Redesigning a two-helix minibinder against a zinc-binding protein from Marinifilaceae

Target, a zinc-binding protein from Marinifilaceae (possibly one domain of it): MENKSCTCGSDANKIVMACSGAADVGLISDKVARALKLSGERNMSCLALVGAGIEKSIEGFRTKDLLVIDGCPMACGKKMMEERKIENYKHLVITEQGFKKGESPATDENVKKIFDIAVANY
Starting binder, a 66-residue minibinder: MSEEELMKEFFKEMEKLGKKLVKEMEEMEKQGGLTEEQFEEIMEKYLELEAKKRMEYEKKFDELMQ

Predicted starting complex, target first:
């Protein structure tokens, strides 16, 4: 119900969430998540729904194939999952993919690189 | 303020935002259901609010690390 992200064109059990920010790698994180949604690879949800702490919603997320994209080592997306004890998620960190904060503009090329990794390996 | 305390503060803000999101969806469902278009519109609204809050806290984390 509250963890429902999309009902059309994609597997309802595959969800992506991005912990984006002002930094360039955070913008890449957001753009990749949106690209995954538009391509039909995953439904997109927001970390605020996890943050709400509603037990029924959290239990729902635990049954899903979750991809959490963090832009940098601060890993606020991963930490939110830990705060709500959601353990079964895949974690993609932009700076672990050869990108460096402050030196990785959110160009279509850079977004495509991460998108392809997310599709191939996540 | 410590990095851990700042992160906890950020999580409390996310909790508040998530509860508002859920309440808004529940109200729309009570008023005759929530179309896919309405659901996407609410999600986009909250993704933007979430991003703004993250930008605020990202600046605070950067200042703390300096």
């Amino acid at each position: 119900m509250e963890n429902k992200s999309c009902t059309c064109g994609s597997d309802a059990n595959k969800i992506v969430m991005a912990c984006s920010g002002a930094a360039d790698v955070g913008l890449i994180s957001d753009k990749v998540a949106r690209a995954l949604k538009l391509s039909g690879e995953r439904n997109m949800s927001c970390l605020a729904l996890v943050g709400a702490g509603i037990e029924k919603s959290i239990e729902g997320f635990r049954t899903k194939d979750l991809l959490v994209i963090d832009g940098c080592p601060m890993a606020c997306g991963k930490k939110m999952m830990e705060e709500r004890k959601i353990e079964n998620y895949k974690h993609l960190v932009i700076t672990e993919q050869g990108f460096k904060k402050g030196e990785s503009p959110a160009t279509d090329e850079n977004v495509k690189k991460i998108f392809d990794i997310a599709v191939a390996n996540y | 303020m410590s990095e851990e305390e700042l992160m906890k503060e950020f999580f409390k803000e996310m909790e508040k935002l998530g509860k508002k999101l859920v309440k808004e969806m529940e109200e729309m469902e009570k008023q005759g259901g929530l179309t896919e278009e309405q659901f996407e519109e609410i999600m986009e609204k909250y993704l933007e609010l979430e991003a703004k809050k993250r930008m605020e806290y990202e600046k605070k984390f950067d200042e703390l690390m300096q």

The structures and binding effects described here all come from computation; nothing was measured in a laboratory. Whether any of these designs truly binds is unknown.

The binder lays two helices across the target. Helix 1 runs its M7, F10, F11 and M14 along a target helix containing C76, K79, M80 and E83, while its E15 sits against target G51 and A52 and forms a salt bridge with target R84. Further along, L21 touches target L49 and V22 touches target I54. Helix 2 crosses a second region: E40 and E44 pair with target K37 and R34, M43 and L47 cover target residues from M44 to L49, and E50, R54, M55 and E58 follow the target's C19 to A23 stretch and nearby backbone. F61 meets target M74, and D62 pairs with target K101. The site is therefore mixed: greasy patches, small residues that allow close approach, and a rim of positive charge. Each mutant below is compared with the reference, meaning the best design so far.

The first mutant is F39Y, on helix 2. In the starting design F39 only grazes target C6, at the edge of the interface. Computationally, the binder carrying F39Y binds comparably to the reference, which stays unchanged. Y39 makes no lasting contact with the target. The added hydroxyl probably matters little because the position has so little to do with the target.

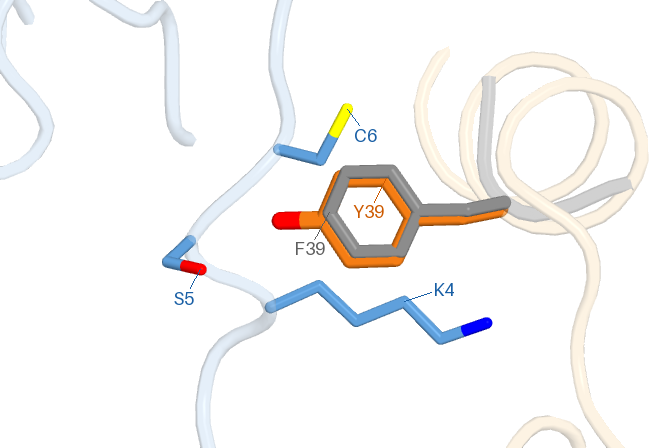
F39Y in close-up, with the old side chain in gray, the new one in orange and target residues K4, S5 and C6 in blue. Each close-up shows one of several predicted models, with close polar atoms joined by dashes; only those that persist from model to model count as bonds in the text.

Next comes G18W, on helix 1. G18 has no side chain, and it lies lightly against target A48, L49 and A52. The G18W mutant's predicted grip on the target is far looser than before, so G18 stays. The model does not settle on a reliable placement for this mutant. A likely reason is size: tryptophan is the bulkiest side chain, put where there was none.

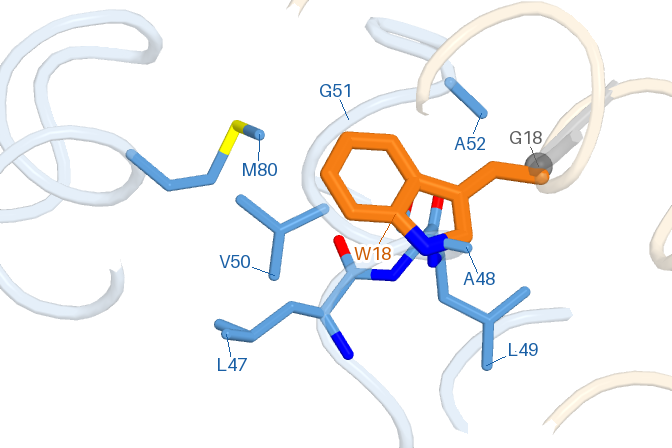
G18W laid onto the earlier design's pose, beside target residues L47, A48, L49, V50, G51, A52 and M80.

The third mutant is E40Y, on helix 2, where E40 forms a salt bridge with target K37. On this prediction, E40Y would make binding no different, and the reference keeps E40. Y40 lies against target K37 and M44, and its side chain hydrogen-bonds to the backbone of M44. These new contacts may make up for the lost charge pairing, although E50 and E58 also lose some of their contacts nearby.

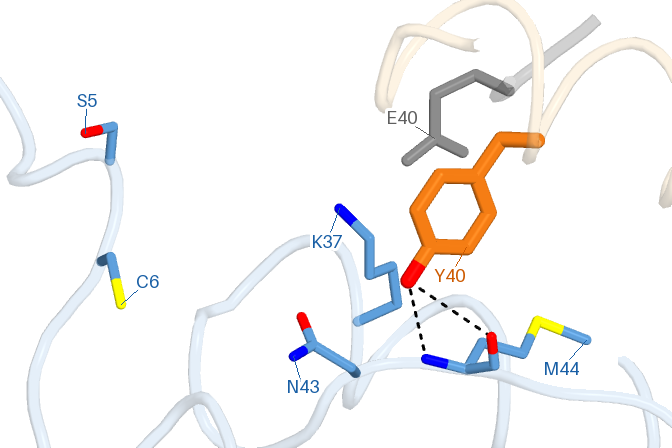
E40Y in close-up, with target residues S5, C6, K37, N43 and M44.

L21E/E26R changes two positions on helix 1. L21 rests on target L49, while E26 has no steady contact with the target. The affinity of this mutant probably stays level with the reference, and neither edit is kept. E21 touches target C46 as well as L49, and R26 still reaches nothing. Position 21 may be exposed enough to accept a charged side chain, though the pair does not test that edit alone.

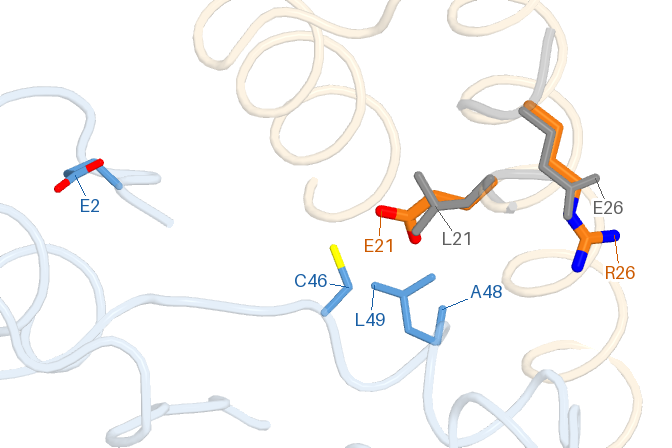
L21E/E26R in close-up, with target residues E2, C46, A48 and L49.

M14A/D62P pairs one edit from each helix. M14 sits on target M80, and D62 forms a salt bridge with target K101. Following M14A/D62P, the target is predicted to be bound worse than by the reference, so both original residues remain. A14 leaves only faint contacts, and P62 has none that last; the backbone of binder M65 now hydrogen-bonds to target K101. Losing a large greasy side chain and a charge pairing could each contribute, and the two cannot be separated here.

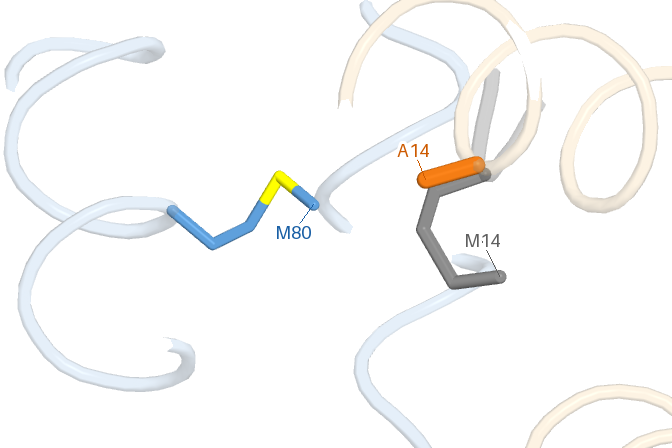
The M14A edit in close-up, with target residue M80.

F61V trims a side chain near the end of helix 2. F61 packs against target M74. The predicted effect of F61V on binding, judged against the reference, is neutral, and F61 stays. V61 only brushes M74, and M7 also loses its contacts with target M74 and C76. The contacts alone would suggest a loss, so they do not explain why the prediction holds level.

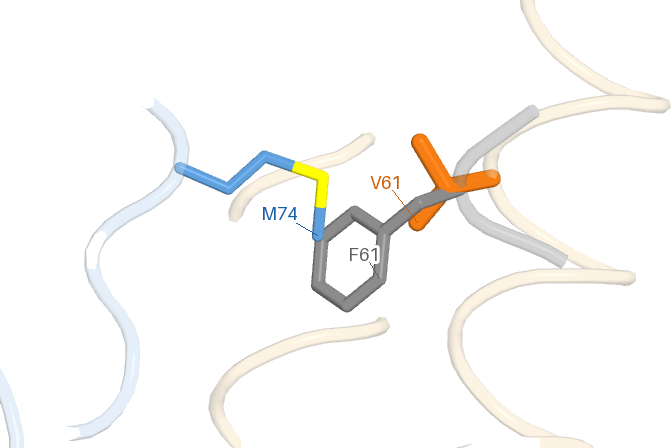
F61V in close-up, with target residue M74.

F11H/E15D edits two neighbors on the same face of helix 1. F11 lies over target K79, M80 and E83; E15 touches target G51 and A52 and pairs with target R84. Computationally, the binder carrying F11H/E15D binds far less favorably than the reference, which is unchanged. No dependable pose emerges. Histidine is more polar than phenylalanine, and aspartate is shorter than glutamate, so either edit could be responsible.

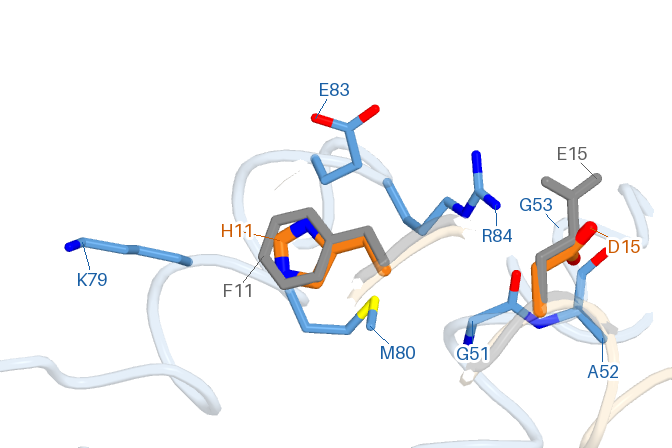
F11H/E15D laid onto the earlier design's pose, with target residues G51, A52, G53, K79, M80, E83 and R84.

E36M is at the start of helix 2, where E36 lightly touches target C6 and T7. The E36M mutant's predicted grip on the target is no tighter or looser than before, and E36 is retained. M36 settles against target S5 and C6, but the salt bridge between binder E40 and target K37 disappears. The greasy gain and the charge loss may roughly cancel.

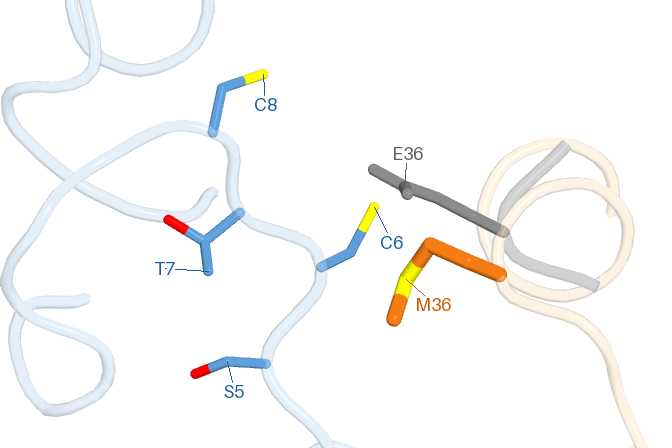
E36M in close-up, with target residues S5, C6, T7 and C8.

E15D/L21R returns to two helix 1 positions. E15 has its contacts with target G51 and A52 and its salt bridge with target R84, while L21 sits on target L49. On this prediction, E15D/L21R would make binding much weaker, and neither edit is carried forward. The placement is again unreliable. Aspartate keeps the negative charge but is one carbon shorter, which may spoil the reach to R84; L21R could also contribute.

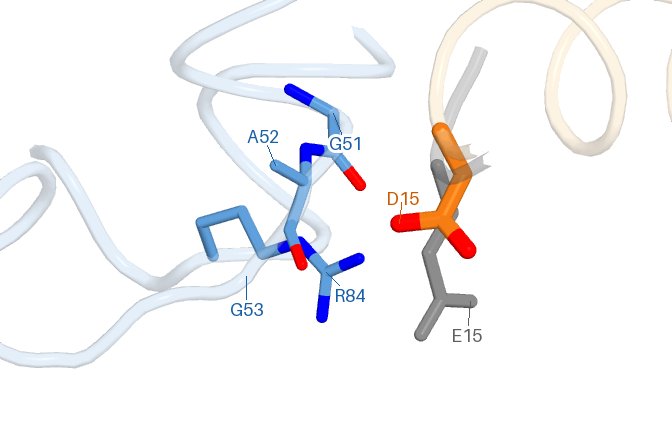
The E15D edit in close-up, with target residues G51, A52, G53 and R84.

E50A shortens a residue in the middle of helix 2. E50 packs on target C46 and L47, and its side chain hydrogen-bonds to the backbone of L47 and A48. The affinity of the E50A mutant probably rises above the reference, so A50 is carried forward. A50 itself barely meets C46, but M14 now also reaches target L47 and A48, and R54 reaches C76. Perhaps burying a charged glutamate here costs more than its hydrogen bonds return.

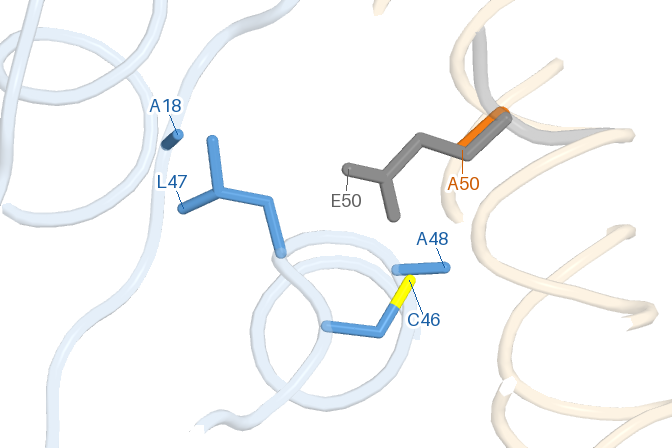
E50A in close-up, with target residues A18, C46, L47 and A48.

E15P/F61L is built on the reference with A50. E15 still makes its contacts with target G51 and A52 and its salt bridge with R84, and F61 still packs on target M74. Following E15P/F61L, the target is predicted to be bound far worse than by the reference, and both edits are dropped. P15 touches only G51, and L61 has no steady contact. Proline also tends to disrupt helices and carries no charge, a plausible cause, though F61L cannot be excluded.

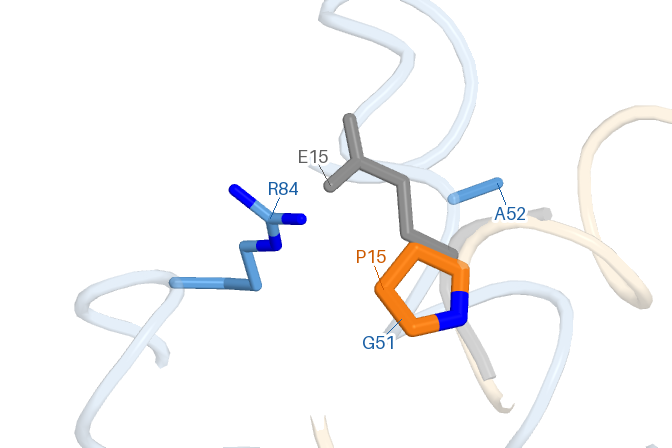
The E15P edit in close-up, with target residues G51, A52 and R84.

F11K/L21M changes two greasy residues of helix 1. F11 covers target K79, M80 and E83, and L21 lies on target L49. The predicted effect of F11K/L21M on binding, judged against the reference, is neutral, so F11 and L21 remain. K11 keeps only E83, now through a salt bridge as well, while M21 touches C46 in addition to L49. The new charge pairing may offset the lost aromatic contacts.

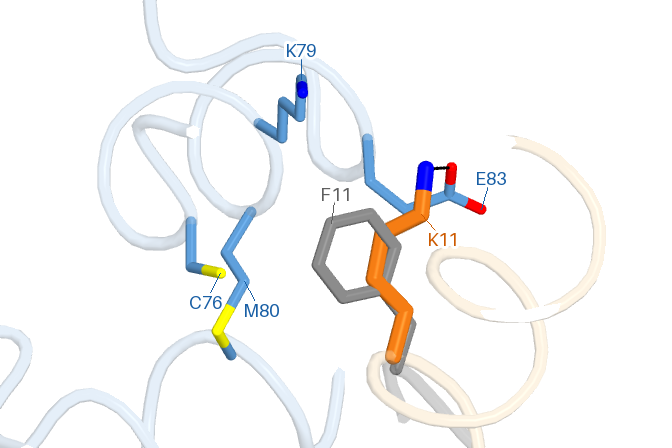
The F11K edit in close-up, with target residues C76, K79, M80 and E83.

E15W tests position 15 by itself, replacing the glutamate that touches target G51 and A52 and pairs with R84. Computationally, the binder carrying E15W binds far less favorably than the reference, and E15 stays. W15 still packs on G51 and A52 and its side chain hydrogen-bonds to the backbone of A52, but K19 loses its contact with A52. The likeliest loss is the negative charge that faced R84.

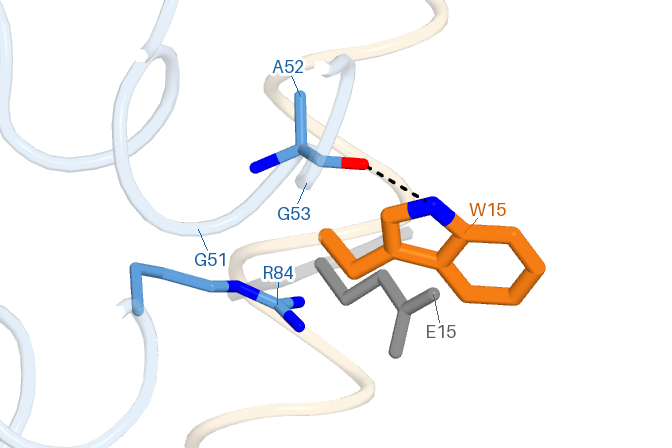
E15W in close-up, with target residues G51, A52, G53 and R84.

R54F swaps a long, charged side chain on helix 2 for an aromatic one. In the current reference R54 packs on target C19, S20 and C76. The R54F mutant's predicted grip on the target is tighter than before, and F54 joins A50 in the reference. F54 packs on C19, S20 and L47, while F10 gains M80, L17 gains A48 and M43 gains C46; M7 gives up M74 and C76. An aromatic ring probably suits this largely greasy pocket better than a positive charge.

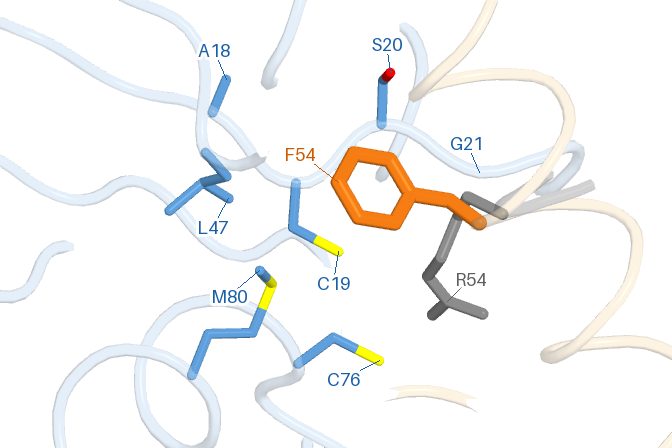
R54F in close-up, with target residues A18, C19, S20, G21, L47, C76 and M80.

M55E puts a charge beside that new phenylalanine. M55 packs on target G21 and A22. On this prediction, M55E would make binding no different, and M55 is kept. E55 retains A22 but not G21, and E36 picks up target C6. Such small target residues may ask little of the side chain facing them.

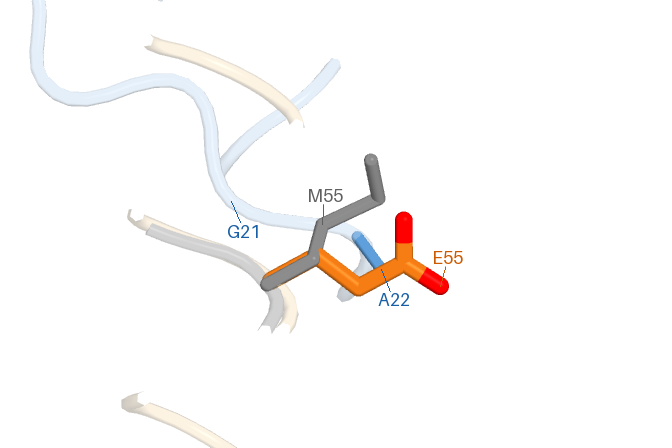
M55E in close-up, with target residues G21 and A22.

F54Q/E58D edits two helix 2 positions. F54 packs on target C19, S20 and L47; E58 pairs with target K101, and its side chain hydrogen-bonds to the backbone of A22. The affinity of this mutant probably stays level with the reference, so F54 and E58 remain. Q54 keeps C19 and its side chain hydrogen-bonds to the backbone of S20, while D58 keeps the salt bridge and touches G21. The polar contact may partly replace the lost greasy ones, but D58 could be helping too.

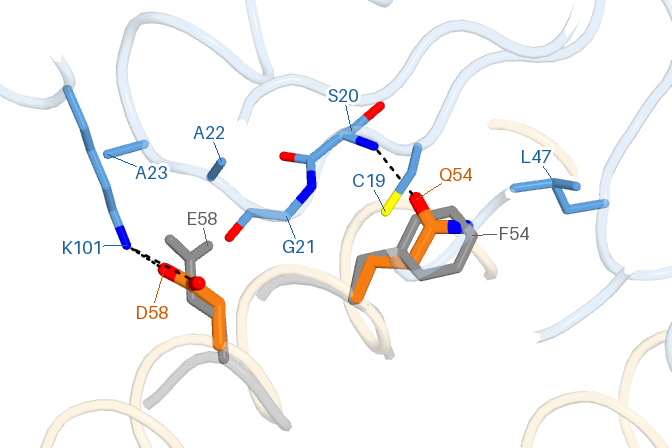
F54Q/E58D in close-up, with target residues C19, S20, G21, A22, A23, L47 and K101.

L21M/E58D combines two edits already seen in other company. L21 lies on target L49; E58 pairs with K101 and hydrogen-bonds through its side chain to the backbone of A22. Following L21M/E58D, the target is predicted to be bound better than by the reference, and both edits are carried forward with A50 and F54. M21 reaches C46 as well as L49, and D58 exchanges the A22 hydrogen bond for packing on G21 while keeping its salt bridge. Methionine's longer, flexible chain may help, but the gain cannot be assigned to either edit.

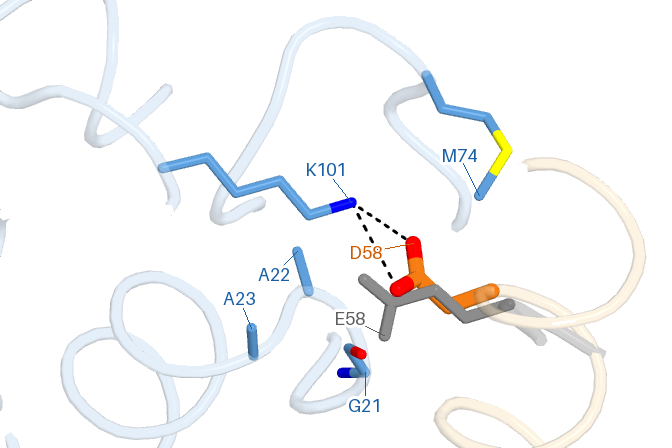
The E58D edit in close-up, with target residues G21, A22, A23, M74 and K101.

M14W enlarges a central helix 1 residue that packs on target A48 and M80. The predicted effect of M14W on binding, judged against the reference, is a large reduction, and M14 stays. W14 gains target L47 while keeping A48 and M80, but F10 loses M80, L17 loses A48 and L47 of the binder loses target M44. The bulky ring probably crowds its neighbors out of place.

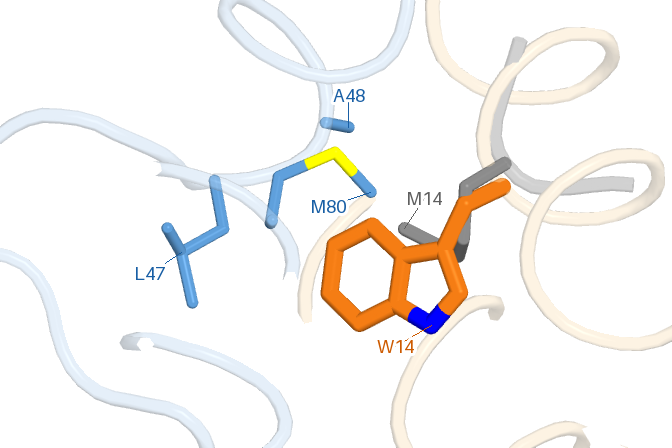
M14W in close-up, with target residues L47, A48 and M80.

The last mutant, F10Y/E44K, touches both helices. F10 packs on target C76 and M80, and E44 forms a salt bridge with target R34. Computationally, the binder carrying F10Y/E44K binds far less favorably than the reference, which keeps both residues. No trustworthy pose is found. E44K places a positive charge near R34, where repulsion is likely, though F10Y may also do harm.

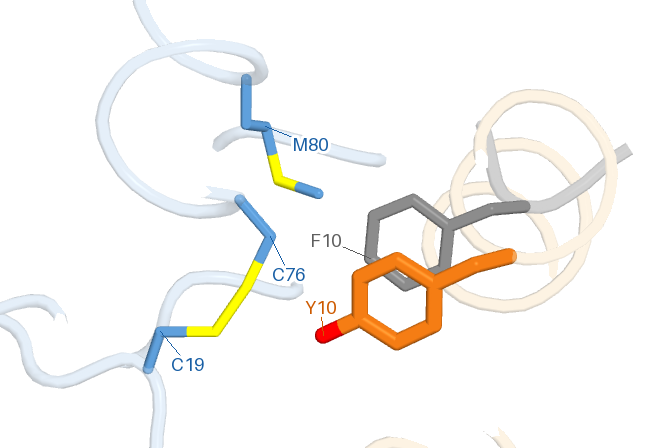
The F10Y edit in close-up, with target residues C19, C76 and M80.

The best design overall is therefore the one carrying L21M/E50A/R54F/E58D, with predicted binding far better than that of the starting binder: MSEEELMKEFFKEMEKLGKKMVKEMEEMEKQGGLTEEQFEEIMEKYLELAAKKFMEYDKKFDELMQ

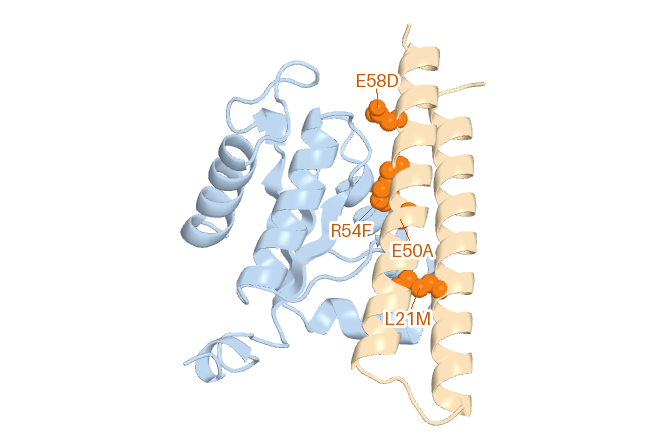
The whole final complex, with the target in pale blue, the binder in pale orange and the side chains that differ from the start shown as orange spheres.

Taken together, the predictions favor a binder that matches greasy with greasy and negative with positive, without overfilling the space between. On helix 1, position 14 wants a mid-sized, flexible greasy side chain such as methionine: tryptophan is predicted to be far worse, and alanine fares worse alongside D62P. Position 18 should stay as small as glycine. Position 15 calls for glutamate facing target R84; tryptophan alone is strongly disfavored, and aspartate and proline appear only in poor pairs. Position 21 is more forgiving, with methionine present in the best design. F10 is best left alone, though its one test is shared with E44K. F11 looks replaceable by lysine, which can pair with target E83, but histidine appears only in a failing pair.

On helix 2, position 50 favors small alanine over a buried charge, and position 54 favors phenylalanine over arginine, with glutamine a possible alternative when D58 is present. Position 58 wants a negative charge for target K101, and either acid provides it. E44 opposite target R34 and D62 opposite K101 are sensible to keep, although their edits were never tested alone. Positions 36, 39, 40, 55 and 61 tolerate the single edits tried, so they offer freedom more than leverage. What to avoid is bulk against the small target residues around A48 to A52, loss of the glutamate facing R84, and positive charge near R34.